The target was a helix-turn-helix, conjugative transposon-like domain from a Brevibacillus protein, possibly only part of the full chain. The site was mostly helical, with a short loop and a mix of hydrophobic and charged side chains.

Target sequence: MKLLPLVTRAQGNDDNALIEIFKMFEPKIQKSLRVIKRHDMKEDYKQEVYLRIIKAVRKYDLENVPDFIQYITSKK

The binder was an antibody Fv, initially with no reliably modelled binding mode. Numbering runs sequentially along each chain rather than following an antibody scheme.

Starting sequences: VH: EVQLVESGGGLVQPGGSLKLSCAASGFTFSRSLIHWVRQASGKGLEWVGRIEPKANNYATAYAASMRGRLTISRDDSKNTAFLQMNSLKSDDTAMYYCVIGVQTEADQWGQGTLVTVSS VL: DIVMTQSPLSLSVTPGEPASISCRSSQSLLAGFGFNFLEWYLQKPGQSPQPLIYLNSLRFSGVPDRFSGSGSGTDFTLKIIRVEAEDAGTYYCMQKFEDPNTFGQGTRLEIK

Predicted structure:
């Protein structure tokens, strides 16, 4: 499923679309978690990342940034 | 300055029809998911249905009690959503709200338009 | 349809005191990644409903931090740490887990 239709739905407060966006990022999140040893720290990190994704989806301006993946994965 | 204004309510006889409008401004309407919710006087809220944006092929969903009597539509060029109601019954008497997801803010609710179904 | 049941149906609270409103669903609202598809709304007298909480635990922008949502699965709670006069009105929970979306019957909060 393409990300842009999901972001559009999630911006319209469709929580199922938000869950699908989380699924698309899950491999990258799990890769980042590998360096964290303590379970409680892993859970805190995951929650922080999910909250960041939620905020990014709500702030994403589809008119001015054509590729949401490029937007949220920008290292800058 | 997000604004939502419902209109088209009024008095109608049982079996009649009515088309409600929801005019929107101040945000990108064409990407928003649109719901209709109603509230009978002194009662709770009842979800009526929704229409999805163009990216999801304008898919619709309706409450079971309303299926077959309602059509939700939108005209993105006019920033307007519509609720066509047919075969109206006295228990359809309620305040009807449009509810629209706005990209950077909480869901926005209009002020409502009153539909009264009475002989 | 998922039935949403609120309790109490009415409560009266002294300003500055806490308030707690319960919402129970006939089915689990727990979706993936630990999120529950439940929202809370406040309808002040003479006004349309305004959103407070989404995904059970997240506040919408502009909602004071004295409001919080907790619980999971079928049991949910909205808490107000210190009630203010402006919090008066009717509170509704709503599930977005499946169609049709359904609301609780409402809880009237009055300020003494």

Every structure here, and every gain, loss or lack of change, was estimated by computation rather than measured. Each trial was made on, and compared with, the best design so far, called the working design, and only improvements were kept.

Trial 1 combined heavy-chain R31Y in CDR-H1 with heavy-chain N56R in CDR-H2, and was predicted to be advantageous. The Fv now had a credible placement, with Tyr31 against the target's Thr8 and Leu62, where an aromatic ring could cover nonpolar surface. Arg56 lay along the target's Arg9. Arginines can stack despite their like charges, but neither edit could be credited alone. The pair became the working design.

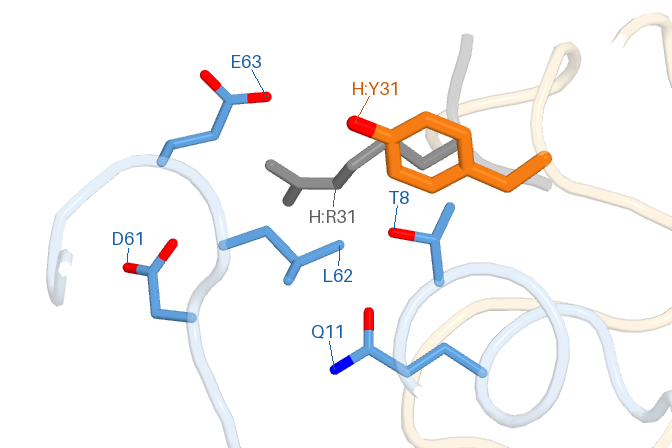
Heavy-chain R31Y near target Thr8, Gln11 and Leu62, with the old side chain gray, the new one orange and target residues blue. Dashes in these pictures mark polar contacts in a single prediction; a bond that most other predictions lack is treated as absent in the text.

In trial 2, light-chain F33L in CDR-L1 was expected to help. Phe33 had touched the target's Ile19, Phe22, Lys23 and Tyr50, whereas leucine met Phe22, Lys23 and Glu26. The pose shifted, and heavy-chain Asp107 gained a salt bridge with target Arg58. Light-chain Phe35 traded target Leu51 and Ile54 for Ile19. The benefit may have come from this repositioning more than from leucine itself. The edit was kept.

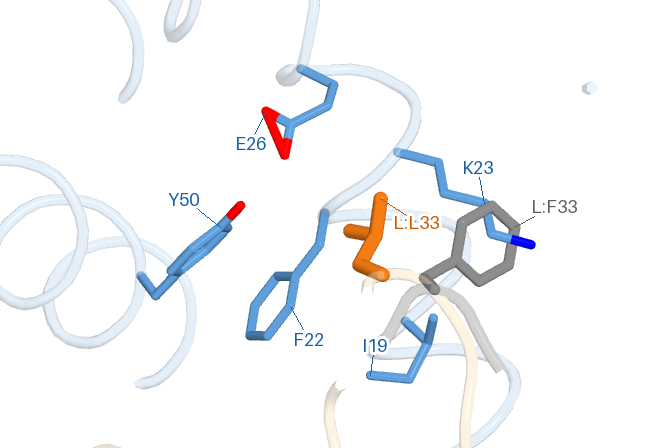
Light-chain F33L beside target Ile19, Phe22, Lys23, Glu26 and Tyr50, with the old binder laid onto the new pose.

Trial 3 made heavy-chain Q103N and D107Q in CDR-H3 along with the reversal light-chain L33F, and the set was predicted to be advantageous. Gln103 had rested against target Arg58 and Lys59. Asn103 stayed by Arg58 and formed backbone hydrogen bonds to Gln11 and Asn13. Position 107 exchanged its Arg58 salt bridge for a hydrogen bond to Asn13, and the restored Phe33 added Ile19 and Tyr50 to leucine's contacts.

The pose moved again, letting heavy-chain Thr104 touch target Ala10 and Val57 and hydrogen-bond to the Ile54 backbone. CDR-H3 seemed better seated, although no single edit was isolated. All three were carried forward.

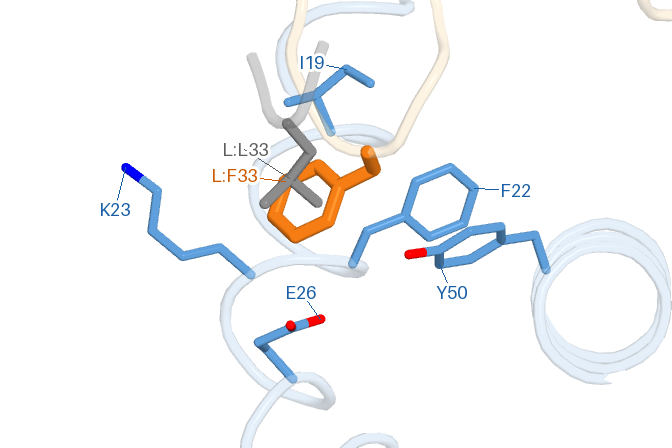
Light-chain L33F among target Ile19, Phe22, Lys23, Glu26 and Tyr50.

Light-chain F35W, in trial 4, was expected to hurt. Tryptophan met the same target residues as Phe35, namely Ile19, Phe22 and Tyr50. However, light-chain Ala31 lost Ile19, and Phe33 lost both Ile19 and Phe22. The larger ring probably crowded its CDR-L1 neighbours off the hydrophobic patch.

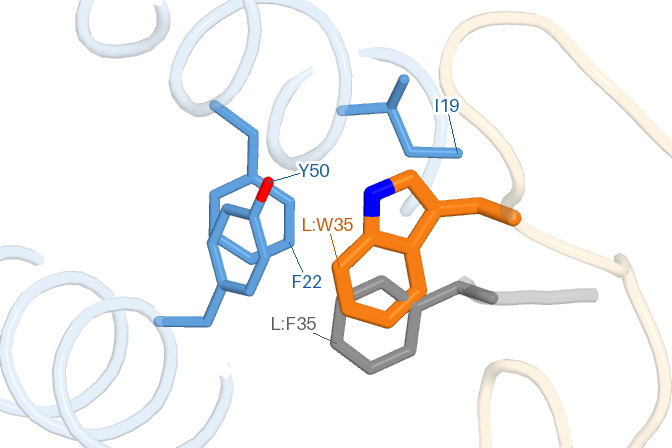
Light-chain F35W with target Ile19, Phe22 and Tyr50.

Trial 5, heavy-chain N103D, was predicted to be tolerated, with no real change. Aspartate, nearly the same shape as asparagine, kept the backbone hydrogen bonds and added a salt bridge to target Arg58. Meanwhile heavy-chain Thr104 gained Leu18 but lost Ala10, Val57 and its bond to Ile54, which may have cancelled any benefit. Asn103 stayed.

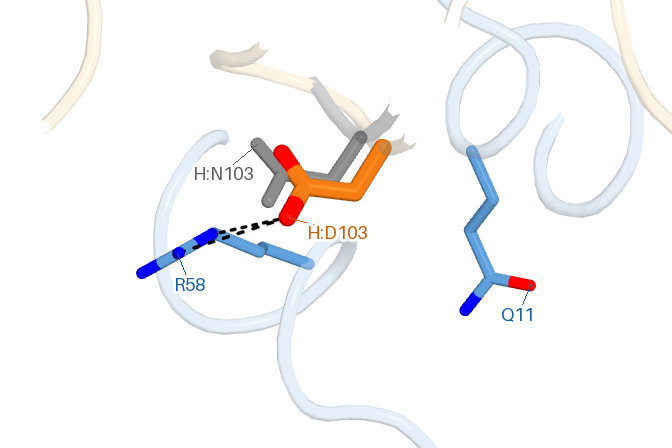
Heavy-chain N103D beside target Gln11 and Arg58.

For trial 6, heavy-chain Y31M and L33A plus light-chain F33M were predicted to be severely damaging. Met31 only grazed target Thr8, where tyrosine had sat firmly. In CDR-H1, Ala33 lost leucine's contact with Asp14 and its backbone hydrogen bond to Gly12. Light-chain Met33 no longer reached Ile19 or Tyr50. New salt bridges formed elsewhere to target Asp14 and Asp15, but apparently could not offset the thinner packing.

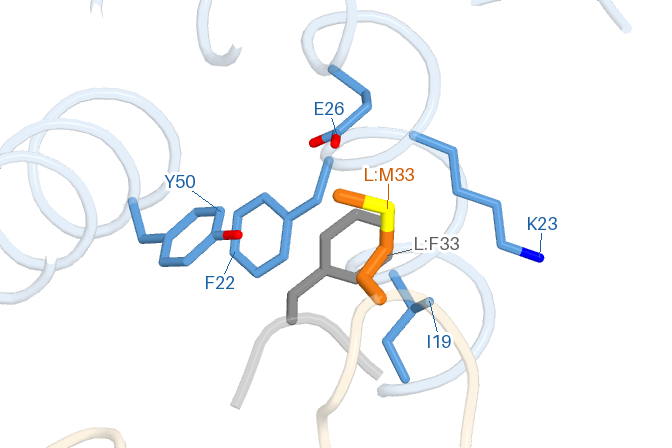
Light-chain F33M near target Ile19, Phe22, Lys23, Glu26 and Tyr50.

Trial 7 brought together heavy-chain R56K and light-chain F33W and L55R, and was expected to hurt badly. The original residues had contacted target Arg9, the patch around Phe22, and Asp15, respectively. The variant could not be placed reliably, so there were no new contacts to explain the loss. An arginine near Asp15 might look attractive, but this combination offered no support for it.

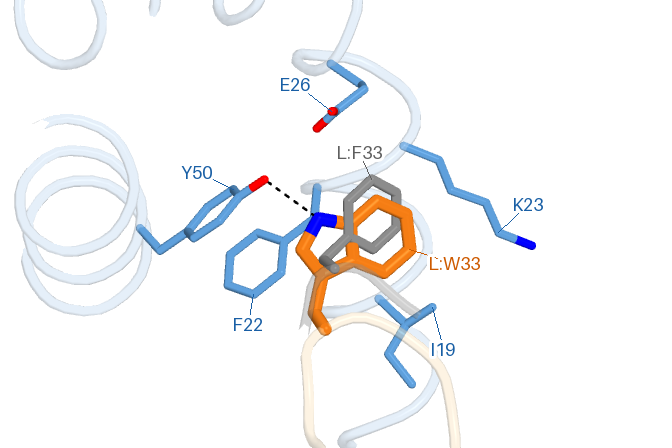
Light-chain F33W with target Ile19, Phe22, Lys23, Glu26 and Tyr50.

In trial 8, heavy-chain G101R and V102D with light-chain F33I were predicted to be highly damaging. No dependable binding mode remained. Gly101 and Val102 in CDR-H3 had only skimmed the target's Gln11 to Asn13 stretch. Burying charges there, especially a long one in place of glycine, may have been costly, though the loss of the Phe33 ring could also have contributed.

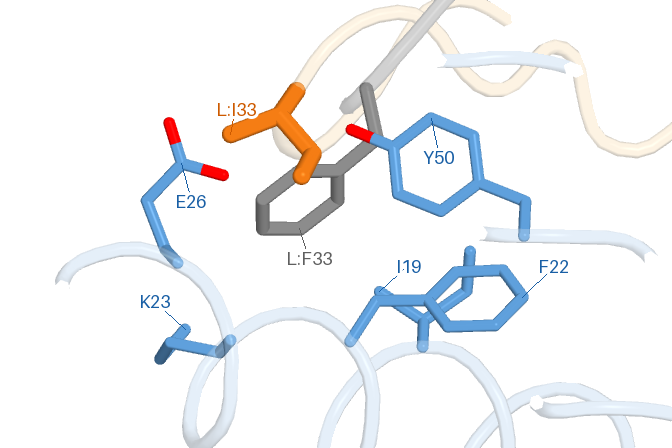
Light-chain F33I near target Ile19, Phe22, Lys23, Glu26 and Tyr50, with the variant laid onto the earlier design's pose.

The heavy-chain edit N103R of trial 9 was expected to hurt. Arginine retained the backbone bond to target Gln11 but lost Asn13 and Arg58, and neighbouring Thr104 gave up Val57 and its bond to Ile54. A long, positive side chain was probably a poor match for a position beside the target's own Arg58.

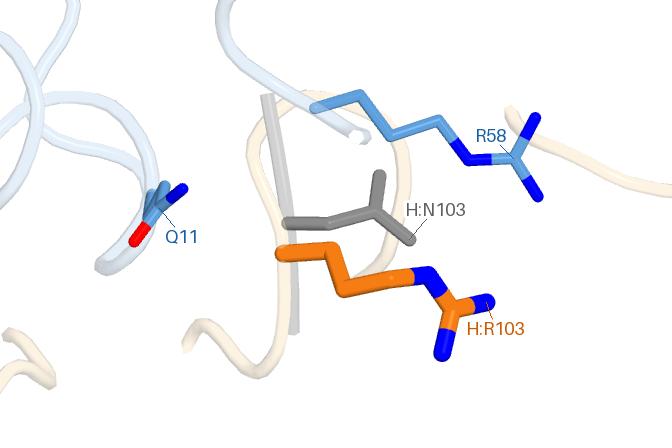
Heavy-chain N103R beside target Gln11 and Arg58.

Trial 10 tested light-chain A31W in CDR-L1, which was predicted to be strongly damaging. Tryptophan kept alanine's contact with target Ile19 and added Lys23, while light-chain Phe37 came away from Asp15. Those modest changes did not fully explain so large a loss, but the ring may have been too bulky for the space.

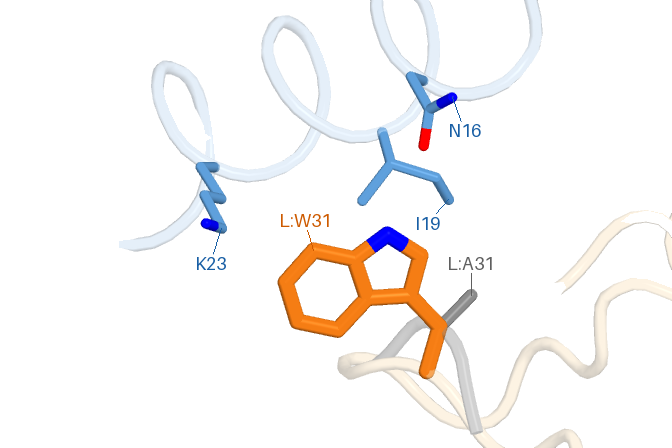
Light-chain A31W with target Asn16, Ile19 and Lys23.

Heavy-chain Y31G and light-chain F33Y, paired in trial 11, were expected to hurt greatly. Glycine left only a glancing contact with target Thr8, while Tyr33 kept all of phenylalanine's partners. Heavy-chain Glu105 also lost Ile54 and its salt bridge to Lys55. The missing heavy-chain ring was the more obvious suspect, but the added hydroxyl could not be cleared.

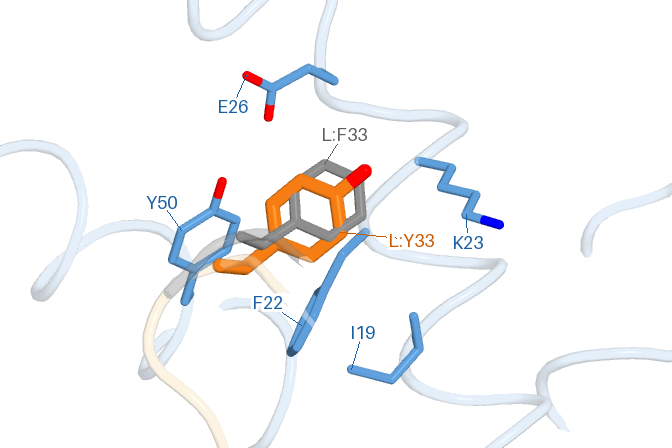
Light-chain F33Y among target Ile19, Phe22, Lys23, Glu26 and Tyr50.

Trial 12 joined heavy-chain N103Y to light-chain L55F and F60S in CDR-L2, with a result predicted to be very damaging. The Fv lost any trustworthy placement. Asn103 and Leu55 had sat against the target, the latter at Asp15, whereas Phe60 had merely brushed Asn13. Added bulk at the two closer positions was a plausible but unproven cause.

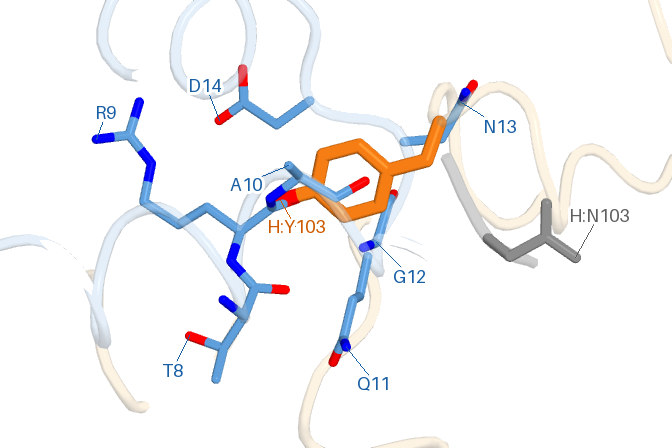
Heavy-chain N103Y beside target Thr8 through Asp14, with the variant laid onto the earlier design's pose.

In trial 13, heavy-chain E105M in CDR-H3 was predicted to be damaging. Glutamate had touched target Ile54 and formed salt bridges with Lys55 and Arg58. Methionine lay against Ile54, Val57 and Arg58 and made a backbone bond to Gln11, while heavy-chain Asn103 lost its contacts. Extra hydrophobic packing apparently did not replace an acid between two basic residues.

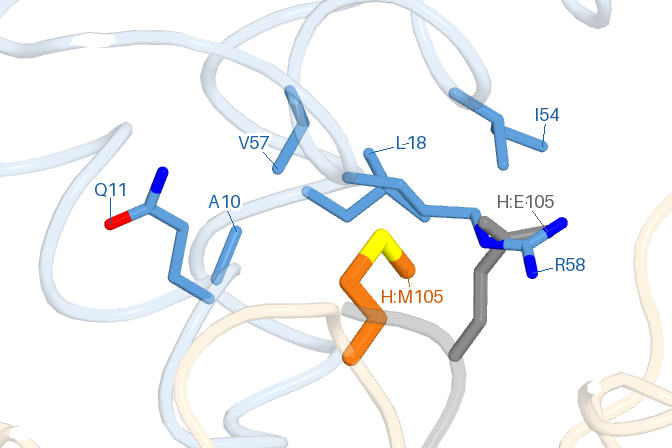
Heavy-chain E105M near target Gln11, Ile54, Val57 and Arg58, with the old binder laid onto the new pose.

Trial 14, heavy-chain Y31N with light-chain A31S, was expected to hurt. Asparagine still touched target Thr8, but serine scarcely reached Ile19, and heavy-chain Thr104 lost Arg58. Both edits put small polar groups where a ring or methyl had been, so either might have reduced nonpolar burial.

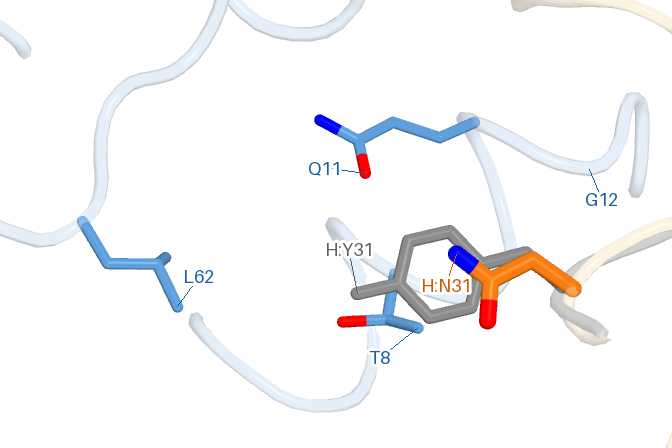
Heavy-chain Y31N with target Thr8, Gln11, Gly12 and Leu62.

The heavy-chain edits R56M, G101A and E105L made up trial 15, and the prediction was that they would be severely damaging. No convincing complex was modelled. They removed the arginine beside target Arg9, added a methyl facing Gly12 and Asn13, and took away the acid serving Lys55 and Arg58. Their separate effects could not be read from this variant.

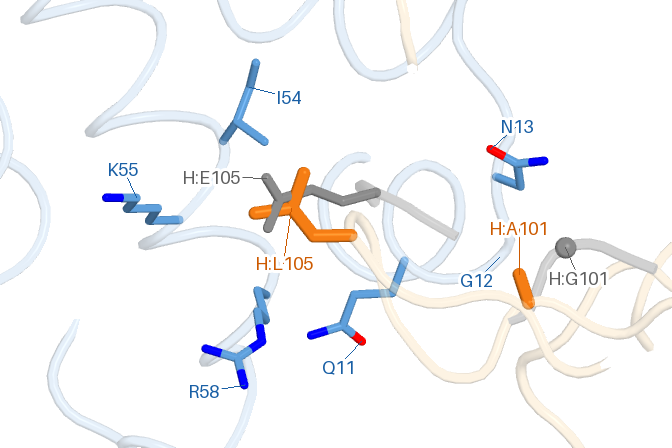
Heavy-chain E105L and G101A near target Gln11, Gly12, Asn13, Ile54, Lys55 and Arg58.

Trial 16 paired heavy-chain L33Y with light-chain L55F and was expected to hurt considerably. Tyr33 kept leucine's interactions, pressed against target Gly12 and added a hydrogen bond to Asp14. Phe55 reached beyond Asp15 to Leu18 and Ile19. Yet the pose shifted and light-chain Phe35 lost Ile19, suggesting that one or both rings had gained contacts by displacing a better arrangement.

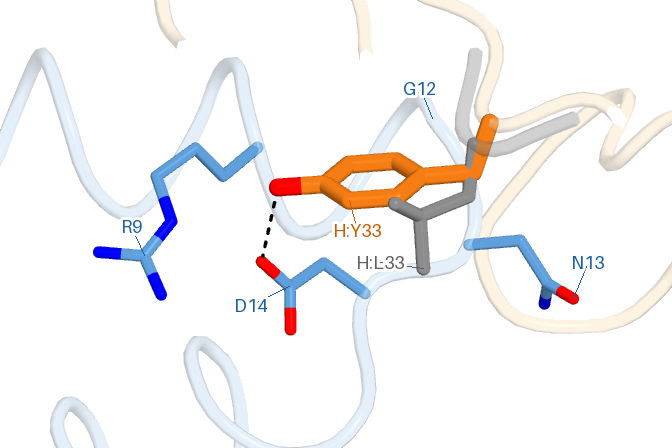
Heavy-chain L33Y with target Arg9, Gly12, Asn13 and Asp14.

Heavy-chain G101A on its own, in trial 17, was predicted to be highly damaging. The methyl pressed against target Gly12 and Asn13, which glycine had only skimmed. Heavy-chain Asn103 lost its backbone bonds and light-chain Phe33 lost Glu26, although light-chain Lys96 gained polar contacts with Asn13 and Asp15. The loop probably needed either glycine's clearance or its backbone freedom. This could also have accounted for much of the loss in trials 8 and 15.

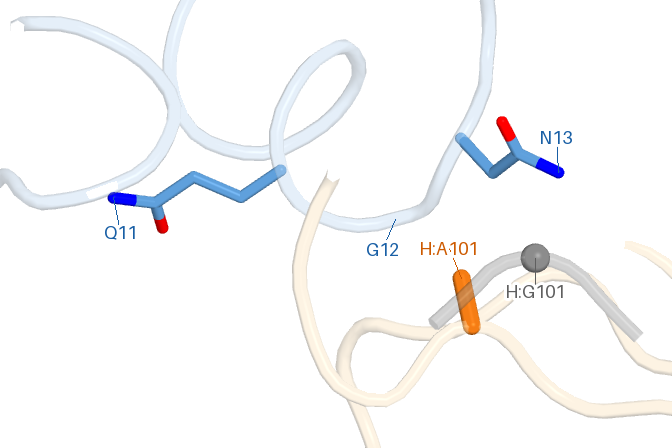
Heavy-chain G101A beside target Gln11, Gly12 and Asn13.

Trial 18 introduced heavy-chain N103T, which was predicted to be tolerated, leaving things essentially level. Threonine stayed against target Arg58 but lacked the backbone bonds to Gln11 and Asn13. Those bonds therefore seemed dispensable, and a compact side chain may have mattered more. The working design was retained.

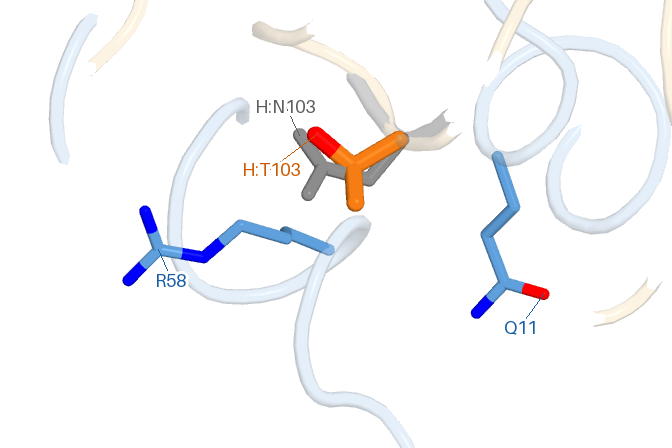
Heavy-chain N103T with target Gln11 and Arg58.

The best design overall came from trial 3. It carried heavy-chain R31Y, N56R, Q103N and D107Q with the original light chain. It was predicted to be far better than the start, although its modelled interface was only moderately confident.

Final sequences: VH: EVQLVESGGGLVQPGGSLKLSCAASGFTFSYSLIHWVRQASGKGLEWVGRIEPKARNYATAYAASMRGRLTISRDDSKNTAFLQMNSLKSDDTAMYYCVIGVNTEAQQWGQGTLVTVSS VL: DIVMTQSPLSLSVTPGEPASISCRSSQSLLAGFGFNFLEWYLQKPGQSPQPLIYLNSLRFSGVPDRFSGSGSGTDFTLKIIRVEAEDAGTYYCMQKFEDPNTFGQGTRLEIK

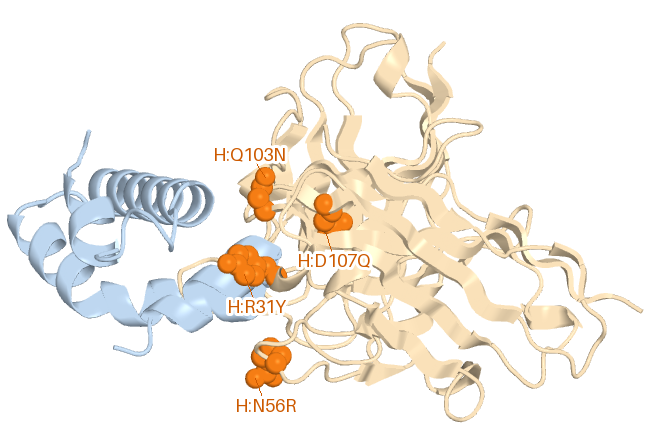
The whole final complex, with the target pale blue, the binder pale orange and side chains differing from the start as orange spheres.

Against this target, the predictions favored a close-fitting CDR-H3 between the Gln11 to Asn13 stretch and the helix bearing Ile54 and Arg58. That meant glycine at heavy-chain 101, a compact Asn, Asp or Thr at 103, and glutamate at 105 to meet Lys55 and Arg58. Thr104 and Gln107 supplied further hydrogen bonds. Heavy-chain Tyr31, Leu33 and Arg56 covered target Thr8, Asp14 and Arg9, though their individual value was never isolated.

On the light chain, the predictions favored nonpolar cover for target Ile19, Phe22 and Tyr50, with small Ala31 beside Phe33 and Phe35. Leucine at 33 had been preferred in an earlier pose, so that choice may depend on context. They disfavored tryptophan at light-chain 31 or 35, even a methyl at heavy-chain 101, arginine at 103 and methionine in place of the acid at 105. Extra contacts were not reliably expected to help, particularly when neighbouring residues lost theirs.